# Side-chain swaps in a minibinder against a RelE/ParE family toxin

The target was a type II toxin-antitoxin system RelE/ParE family toxin.

Target sequence: MIRSFANKQTKNVFLGIREKTVPDHLVTRARAKLDRINYAKELRDLNTPTGNRLERLVGVREERYSIRVSRGWRICFTWKDGDALNVDLNNHYK

Starting binder sequence: QYPPEDEKKFEKQMKVYLKEAEKLVKNAKSSEEAFFAAADVKFAFKRWLRLNGLGKFVDLIGNGGEFANQLKKYLDEYEKR

Backbone model:
């Protein structure tokens, strides 16, 4: 279950509130992926669909992961005891 | 775009869930509790839509439509008190 968010942007997308900082064309997909994180019982549930490209982030102390929303957009989260913490929908330019 | 019968069922049930959300948000002990109460009502409405053959409406409750705007109104009202 999602237990906390990193920012207001991610909270608003999760609840379905219009968020100017997130492009409208990816809002529905981003929210669907946040819903999948919220319903995941174990981390491996997020390996599907394969387009998630579930990755563990290296160089951090907590078990932090990301899934892909679109080119340039990811959802990052800490996974602890079946919960997702500090959930962050962000645009890391690659 | 939708059959009128389905739109009527959707709108009727949306009002029911919005009344529940308003009540839970008003009774919340913190901004965090208010937020997750609103989120829980949203998920209950999505589940109800799928169980009642109205899954085609699921995207409307989260795309800046009437349901989401009313949830935002309740949360904004919570922050003013």
């Amino acid at each position: 279950m999602i237990r906390s968010f990193a920012n207001k942007q991610t909270k608003n997308v999760f609840l379905g509130i219009r968020e100017k900082t997130v492009p409208d064309h990816l809002v529905t997909r981003a929210r669907a992926k946040l819903d999948r994180i919220n319903y995941a019982k174990e981390l491996r549930d997020l390996n599907t669909p394969t387009g998630n490209r579930l990755e563990r982030l290296v160089g951090v102390r907590e078990e932090r992961y990301s899934i892909r929303v679109s080119r340039g957009w990811r959802i990052c989260f800490t996974w602890k005891d079946g919960d997702a913490l500090n959930v962050d929908l962000n645009n890391h330019y690659k | 775009q939708y059959p009128p019968e389905d739109e009527k069922k959707f709108e009727k049930q949306m009002k029911v869930y919005l009344k529940e959300a308003e009540k839970l948000v008003k009774n919340a002990k913190s901004s965090e509790e208010a937020f997750f109460a609103a989120a829980d009502v949203k998920f209950a409405f999505k589940r109800w839509l799928r169980l009642n053959g109205l899954g085609k409406f699921v995207d409307l409750i989260g795309n800046g439509g009437e349901f989401a705007n009313q949830l935002k109104k309740y949360l904004d009202e919570y922050e003013k008190r």

All structures and binding outcomes described here came from computational prediction, and none was measured.

## Helices 2 and 4 near target Lys11 and Leu15

Trial 1 made the swap p.Phe35Leu in binder helix 2, which was predicted to destabilize the complex severely relative to the starting design. The phenylalanine had rested against target Phe5, Lys11, Phe14 and Leu15, whereas the leucine variant could not be placed on the target with confidence. Leucine is hydrophobic too, but it is smaller and lacks a flat ring, so it may have left this patch poorly filled.

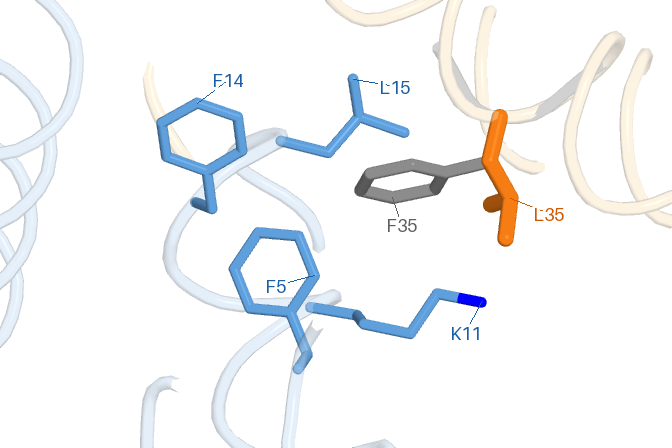
The p.Phe35Leu variant overlaid on the earlier pose near target Phe5, Lys11, Phe14 and Leu15, with the old side chain gray, the new one orange and target residues blue. Here and below, any dashes link polar atoms that lie close in one sampled model; the text counts only contacts that most of the models share.

In trial 2, p.Glu32Leu, also in helix 2, brought a large predicted loss. The glutamate had only grazed target Arg3 and Lys11, yet no reliable binding arrangement emerged without it. Such light contact did not explain the size of the loss, although an acid near these basic residues may have supplied a longer-range attraction.

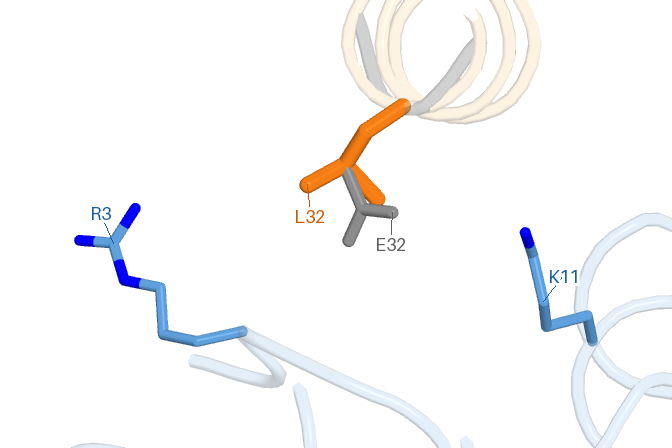
The p.Glu32Leu variant overlaid on the earlier pose, with target Arg3 and Lys11.

Trial 3 tested p.Leu71Lys in helix 4, and the modelled interface deteriorated sharply. Binder Leu71 had made a nonpolar contact with target Leu15, and with lysine the binder's position became uncertain. A charged amino group is costly to shield from water, which probably made it a poor neighbor for the target's leucine. The starting design remained the current lead.

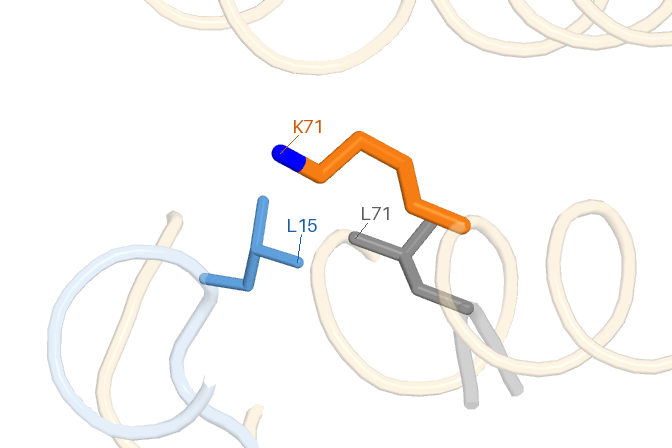
The p.Leu71Lys swap beside target Leu15.

## Around target Gly16, Thr28 and Arg31

With p.Lys42Arg in helix 2, trial 4 produced a large predicted gain. The lysine had hydrogen-bonded to the backbone of target Phe14 and lain against target Leu15. Arginine kept both interactions, formed a salt bridge with target Asp35 and settled against target Arg31 despite their like charges. Its broad guanidinium group can donate hydrogen bonds in several directions, which plausibly let it serve the backbone and the acid at once.

Elsewhere, binder Asp59 gained a hydrogen bond to target Thr28, and binder Leu71 lost its contact with target Leu15. This variant became the current lead, and Arg42 was carried forward.

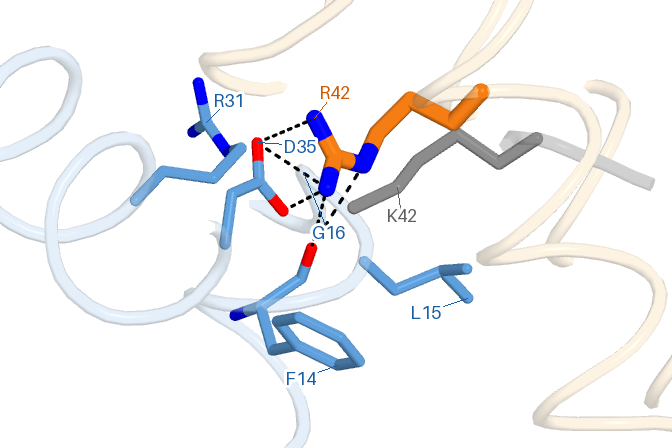
The p.Lys42Arg swap among target Phe14, Leu15, Gly16, Arg31 and Asp35.

Trial 5 introduced p.Gly62Ala in the binder loop between helices 3 and 4, a swap predicted to be strongly deleterious. The glycine had brushed target Gly16 and Arg31, and alanine pressed more fully against Arg31. Binder Phe36 gained contact with target Arg3, while the hydrogen bond from binder Asp59 to target Thr28 disappeared. The methyl group may have crowded the loop or restricted a backbone shape that glycine adopts easily.

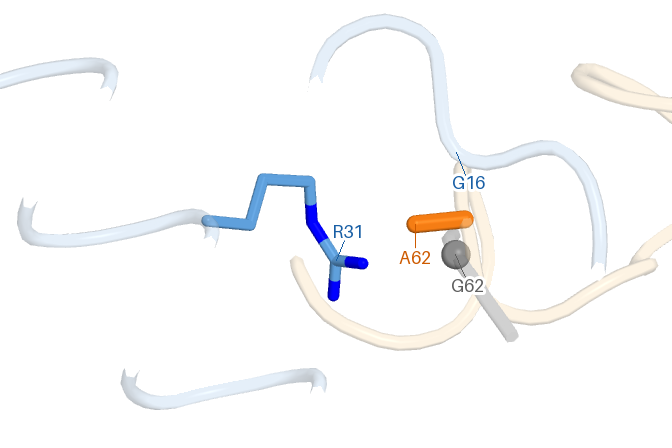
The p.Gly62Ala swap near target Gly16 and Arg31.

The swap in trial 6, p.Asp59Ser in helix 3, was predicted to be neutral. Aspartate had both touched and hydrogen-bonded to target Thr28, which the shorter serine only skimmed. That bond therefore seemed to contribute little, as is common where water can replace a polar partner. The current lead kept Asp59.

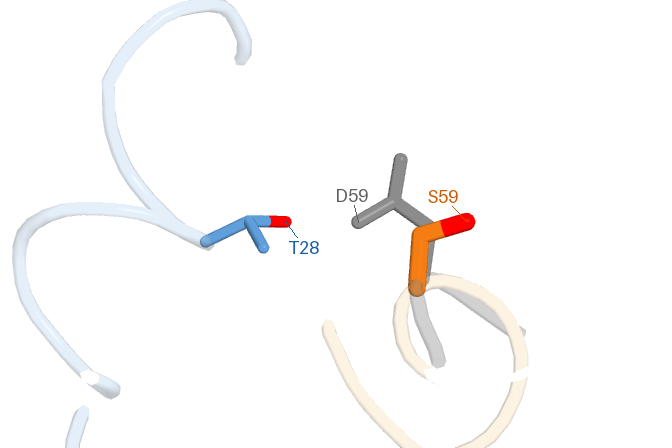
The p.Asp59Ser swap beside target Thr28.

In trial 7, p.Gly64Ala in the binder loop was predicted to destabilize the complex greatly. Binder Gly64 had shared a backbone-to-backbone hydrogen bond with target Gly16, and the alanine variant yielded no dependable complex. Alanine has the same backbone bonding groups, so the likelier problem was a lack of room for its methyl group or a change in the loop's preferred shape.

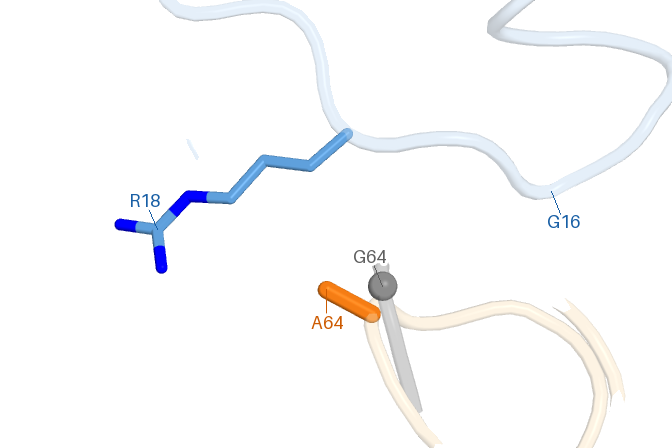
The p.Gly64Ala swap near target Gly16 and Arg18.

## The target's N-terminal residues and the patch from Phe14 to Thr28

Trial 8 enlarged a ring in helix 2 through p.Phe36Trp, and the result was a clear predicted loss. In the current lead, binder Phe36 lay against target Ile2, Phe5 and Phe14. Tryptophan retained these neighbors and also reached target Asn38, so missing contacts did not account for the loss. The bulkier, partly polar ring may simply have fitted the nonpolar surface less well.

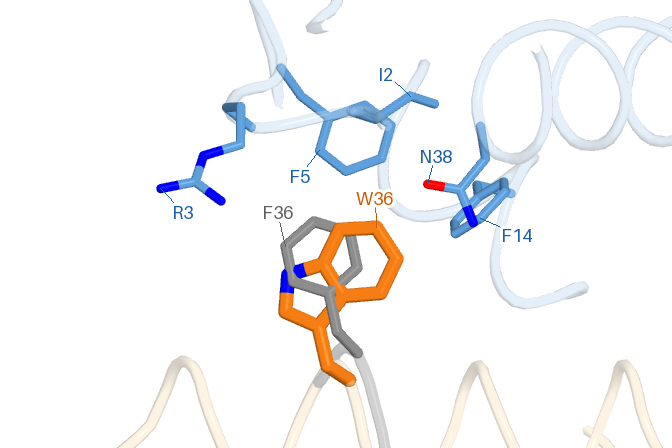
The p.Phe36Trp swap among target Ile2, Arg3, Phe5, Phe14 and Asn38.

Trial 9 returned to helix 3 with p.Asp59Asn, which left predicted binding essentially unchanged. Asparagine lost the hydrogen bond to target Thr28 and made only a glancing contact there, while binder Phe36 picked up target Arg3. Together with the serine result, this suggested that neither the bond nor the negative charge at position 59 mattered much. The swap was not retained.

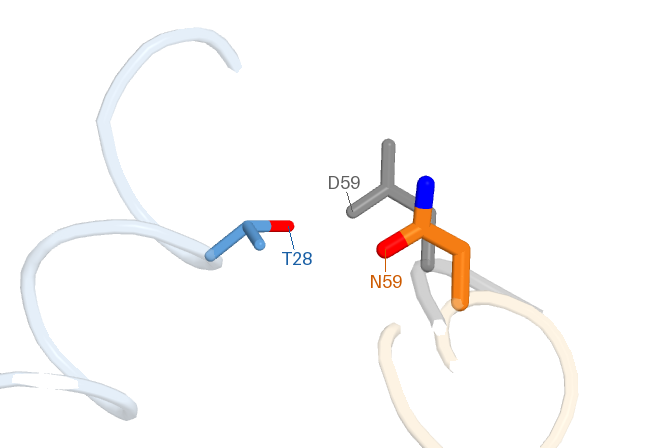
The p.Asp59Asn swap beside target Thr28.

After p.Ala68His in helix 4, the swap of trial 10, the modelled interface deteriorated badly. The alanine had sat against target Gly16, and the histidine variant had no well-defined placement. Because glycine has no side chain, the alanine was approaching the target's backbone directly, and there was probably too little space for an imidazole ring.

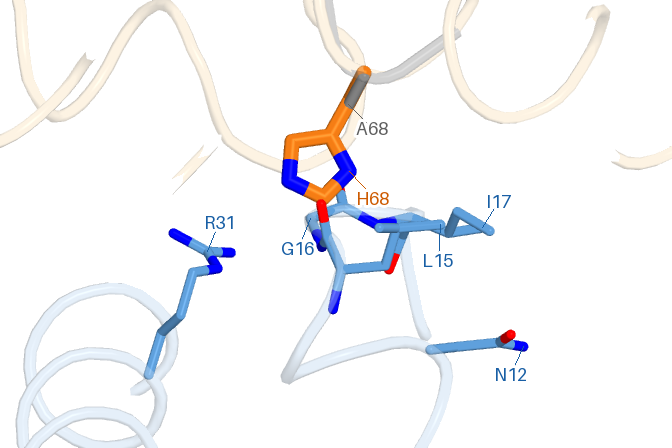
The p.Ala68His variant overlaid on the earlier pose, with target Asn12, Leu15, Gly16, Ile17 and Arg31.

For trial 11, p.Phe35Tyr in helix 2 gave a large predicted loss. The original contacts with target Phe5, Lys11, Phe14 and Leu15 gave way to an uncertain arrangement, even though tyrosine differs only by a hydroxyl. That group may have clashed or been buried without a hydrogen-bonding partner. Evidently an aromatic ring alone was not enough here.

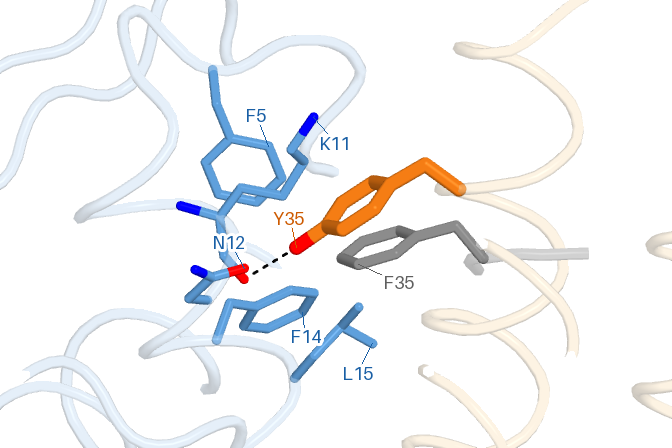
The p.Phe35Tyr swap among target Phe5, Lys11, Asn12, Phe14 and Leu15.

Trial 12 made the same change one position along, p.Phe36Tyr, and it was predicted to be highly deleterious. Tyrosine formed a hydrogen bond to the backbone of target Ile2 but gave up phenylalanine's nonpolar contacts with target Ile2, Phe5 and Phe14. The new bond apparently could not repay that loss. As with tryptophan, a larger and more polar ring seemed ill suited to the site.

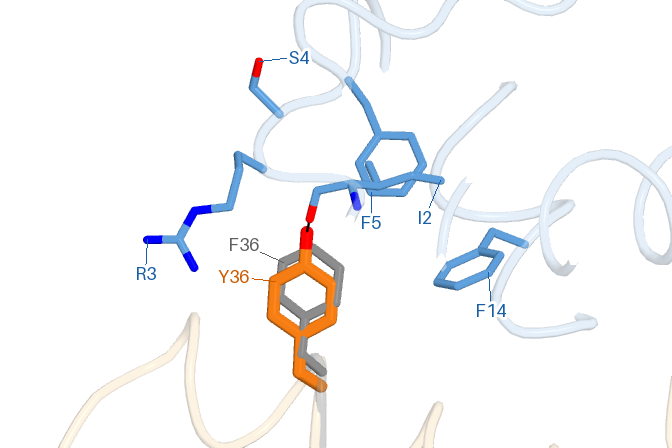
The p.Phe36Tyr swap among target Ile2, Arg3, Ser4, Phe5 and Phe14.

In trial 13, p.Phe35Met was predicted to destabilize the complex heavily. Methionine is nonpolar and flexible enough to adapt to many pockets, but the variant found no trustworthy fit where phenylalanine had met target Phe5, Lys11, Phe14 and Leu15. Taken with leucine and tyrosine, this pointed to a site that needed both phenylalanine's flat shape and its lack of polar groups.

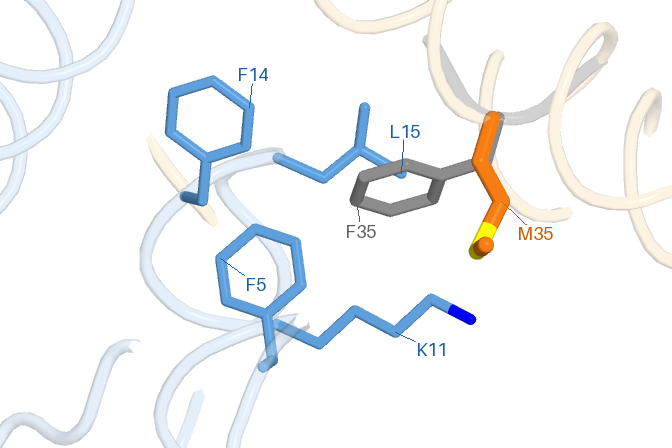
The p.Phe35Met variant overlaid on the earlier pose, with target Phe5, Lys11, Phe14 and Leu15.

## The middle of helix 2 and the end of helix 4

Trial 14 tested p.Phe43Leu in helix 2, and the modelled interface improved greatly. Leucine lay against target Asp35 and Tyr39, just as phenylalanine had in the current lead. The differences appeared elsewhere: binder Leu71 regained target Leu15, binder Phe36 exchanged target Phe14 for Arg3, and binder Asp59 lost its hydrogen bond to target Thr28.

The local contacts did not explain the gain, though a smaller side chain may have let the helix seat more comfortably. This variant became the current lead, carrying both Arg42 and Leu43.

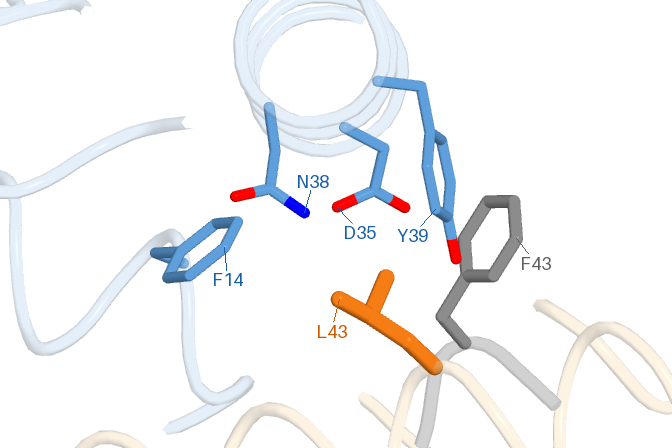
The p.Phe43Leu swap among target Phe14, Asp35, Asn38 and Tyr39.

A large predicted loss followed p.Ala38Tyr, the helix 2 swap of trial 15. The alanine had made only faint contact with target Leu15, and with tyrosine the binder could no longer be positioned reliably. Faint contact need not mean spare room, and the ring probably collided with the target or with the binder's own neighboring side chains.

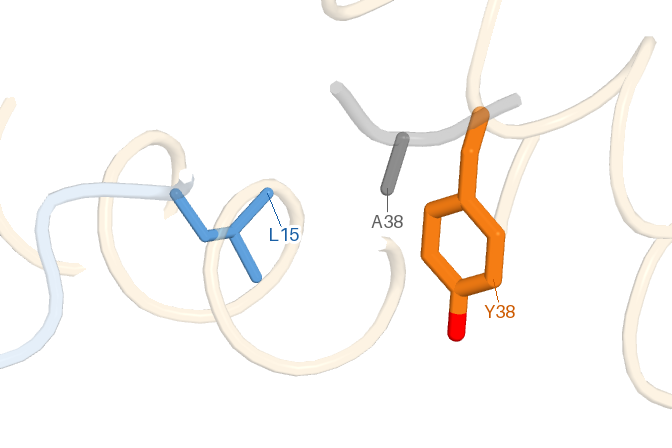
The p.Ala38Tyr variant overlaid on the earlier pose, with target Leu15.

Trial 16 made p.Lys80Ala near the end of helix 4, with no appreciable predicted gain or loss. Neither lysine nor alanine made persistent contact with the target, consistent with a position outside the interface. The current lead kept Lys80.

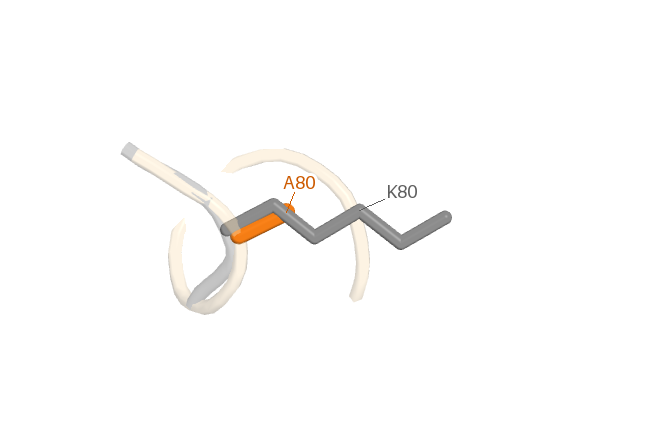
The p.Lys80Ala swap, with no target residue close enough to be drawn.

In trial 17, p.Arg42Tyr in helix 2 was predicted to be strongly deleterious. Tyrosine touched and hydrogen-bonded to target Arg31, but it lost arginine's salt bridge with target Asp35, its bond to the target Phe14 backbone and its contact with target Leu15. Other contacts also vanished, between binder Phe36 and target Ile2, binder Leu43 and target Asp35, and binder Asn63 and target Arg31. Relieving the like-charge pairing with target Arg31 apparently mattered far less than keeping the arginine's network.

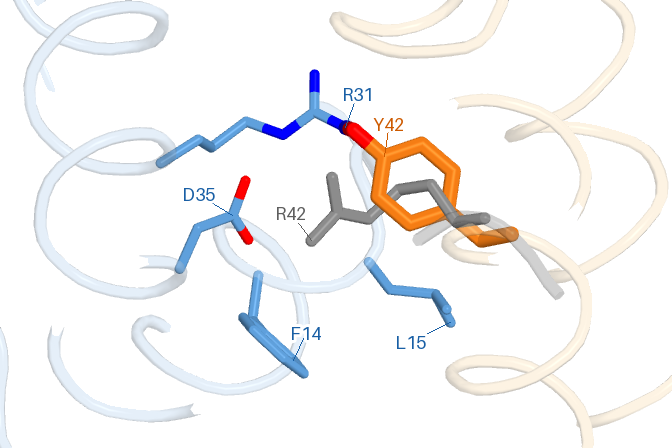
The p.Arg42Tyr swap among target Phe14, Leu15, Arg31 and Asp35.

## The complex as a whole

The best design overall was the current lead from trial 14, p.Lys42Arg + p.Phe43Leu. It showed a large predicted gain over the starting design, and its interface was modelled with confidence.

Final binder sequence: QYPPEDEKKFEKQMKVYLKEAEKLVKNAKSSEEAFFAAADVRLAFKRWLRLNGLGKFVDLIGNGGEFANQLKKYLDEYEKR

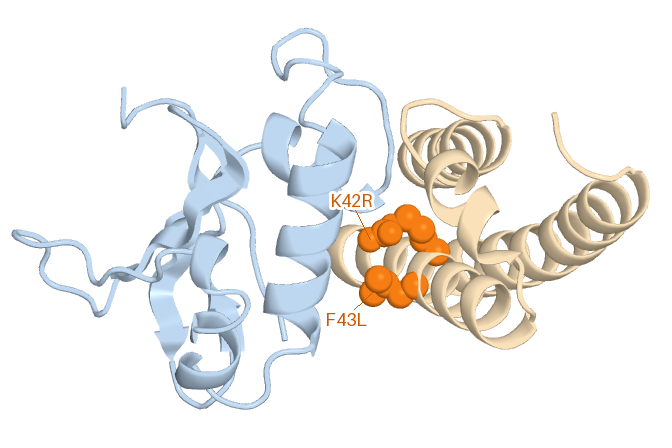
The whole final complex, with the target pale blue, the binder pale orange and the side chains changed by p.Lys42Arg + p.Phe43Leu as orange spheres.

## What this target wants from a binder

The predictions favored a closely fitted nonpolar face on helix 2. Binder Phe35 covered target Phe5, Lys11, Phe14 and Leu15, binder Phe36 covered target Ile2, Arg3 and Phe5, and phenylalanine outperformed every replacement tried at either position. At binder position 43, facing target Asp35 and Tyr39, leucine was preferred to phenylalanine. In helix 4, binder Leu71 was favored over lysine beside target Leu15.

For polar contacts, the predictions favored arginine at binder position 42, where it linked the target Phe14 backbone with target Asp35. Binder Lys46 also paired with target Asp35, binder Asn63 hydrogen-bonded to target Gly16, Thr28 and Arg31, and binder Ala39 and Lys72 touched target Phe14 and Ile17, respectively, but these positions were not varied. Binder Glu32 was worth keeping near target Arg3 and Lys11, whereas positions 59 and 80 tolerated the swaps tried.

Near target Leu15 and Gly16, the predictions favored small binder residues: alanine at 38 and 68, and glycine at 62 and 64. They argued against adding bulk at those positions, putting hydroxyls or charges into the nonpolar patch, and giving up a well-fitted contact for a new hydrogen bond.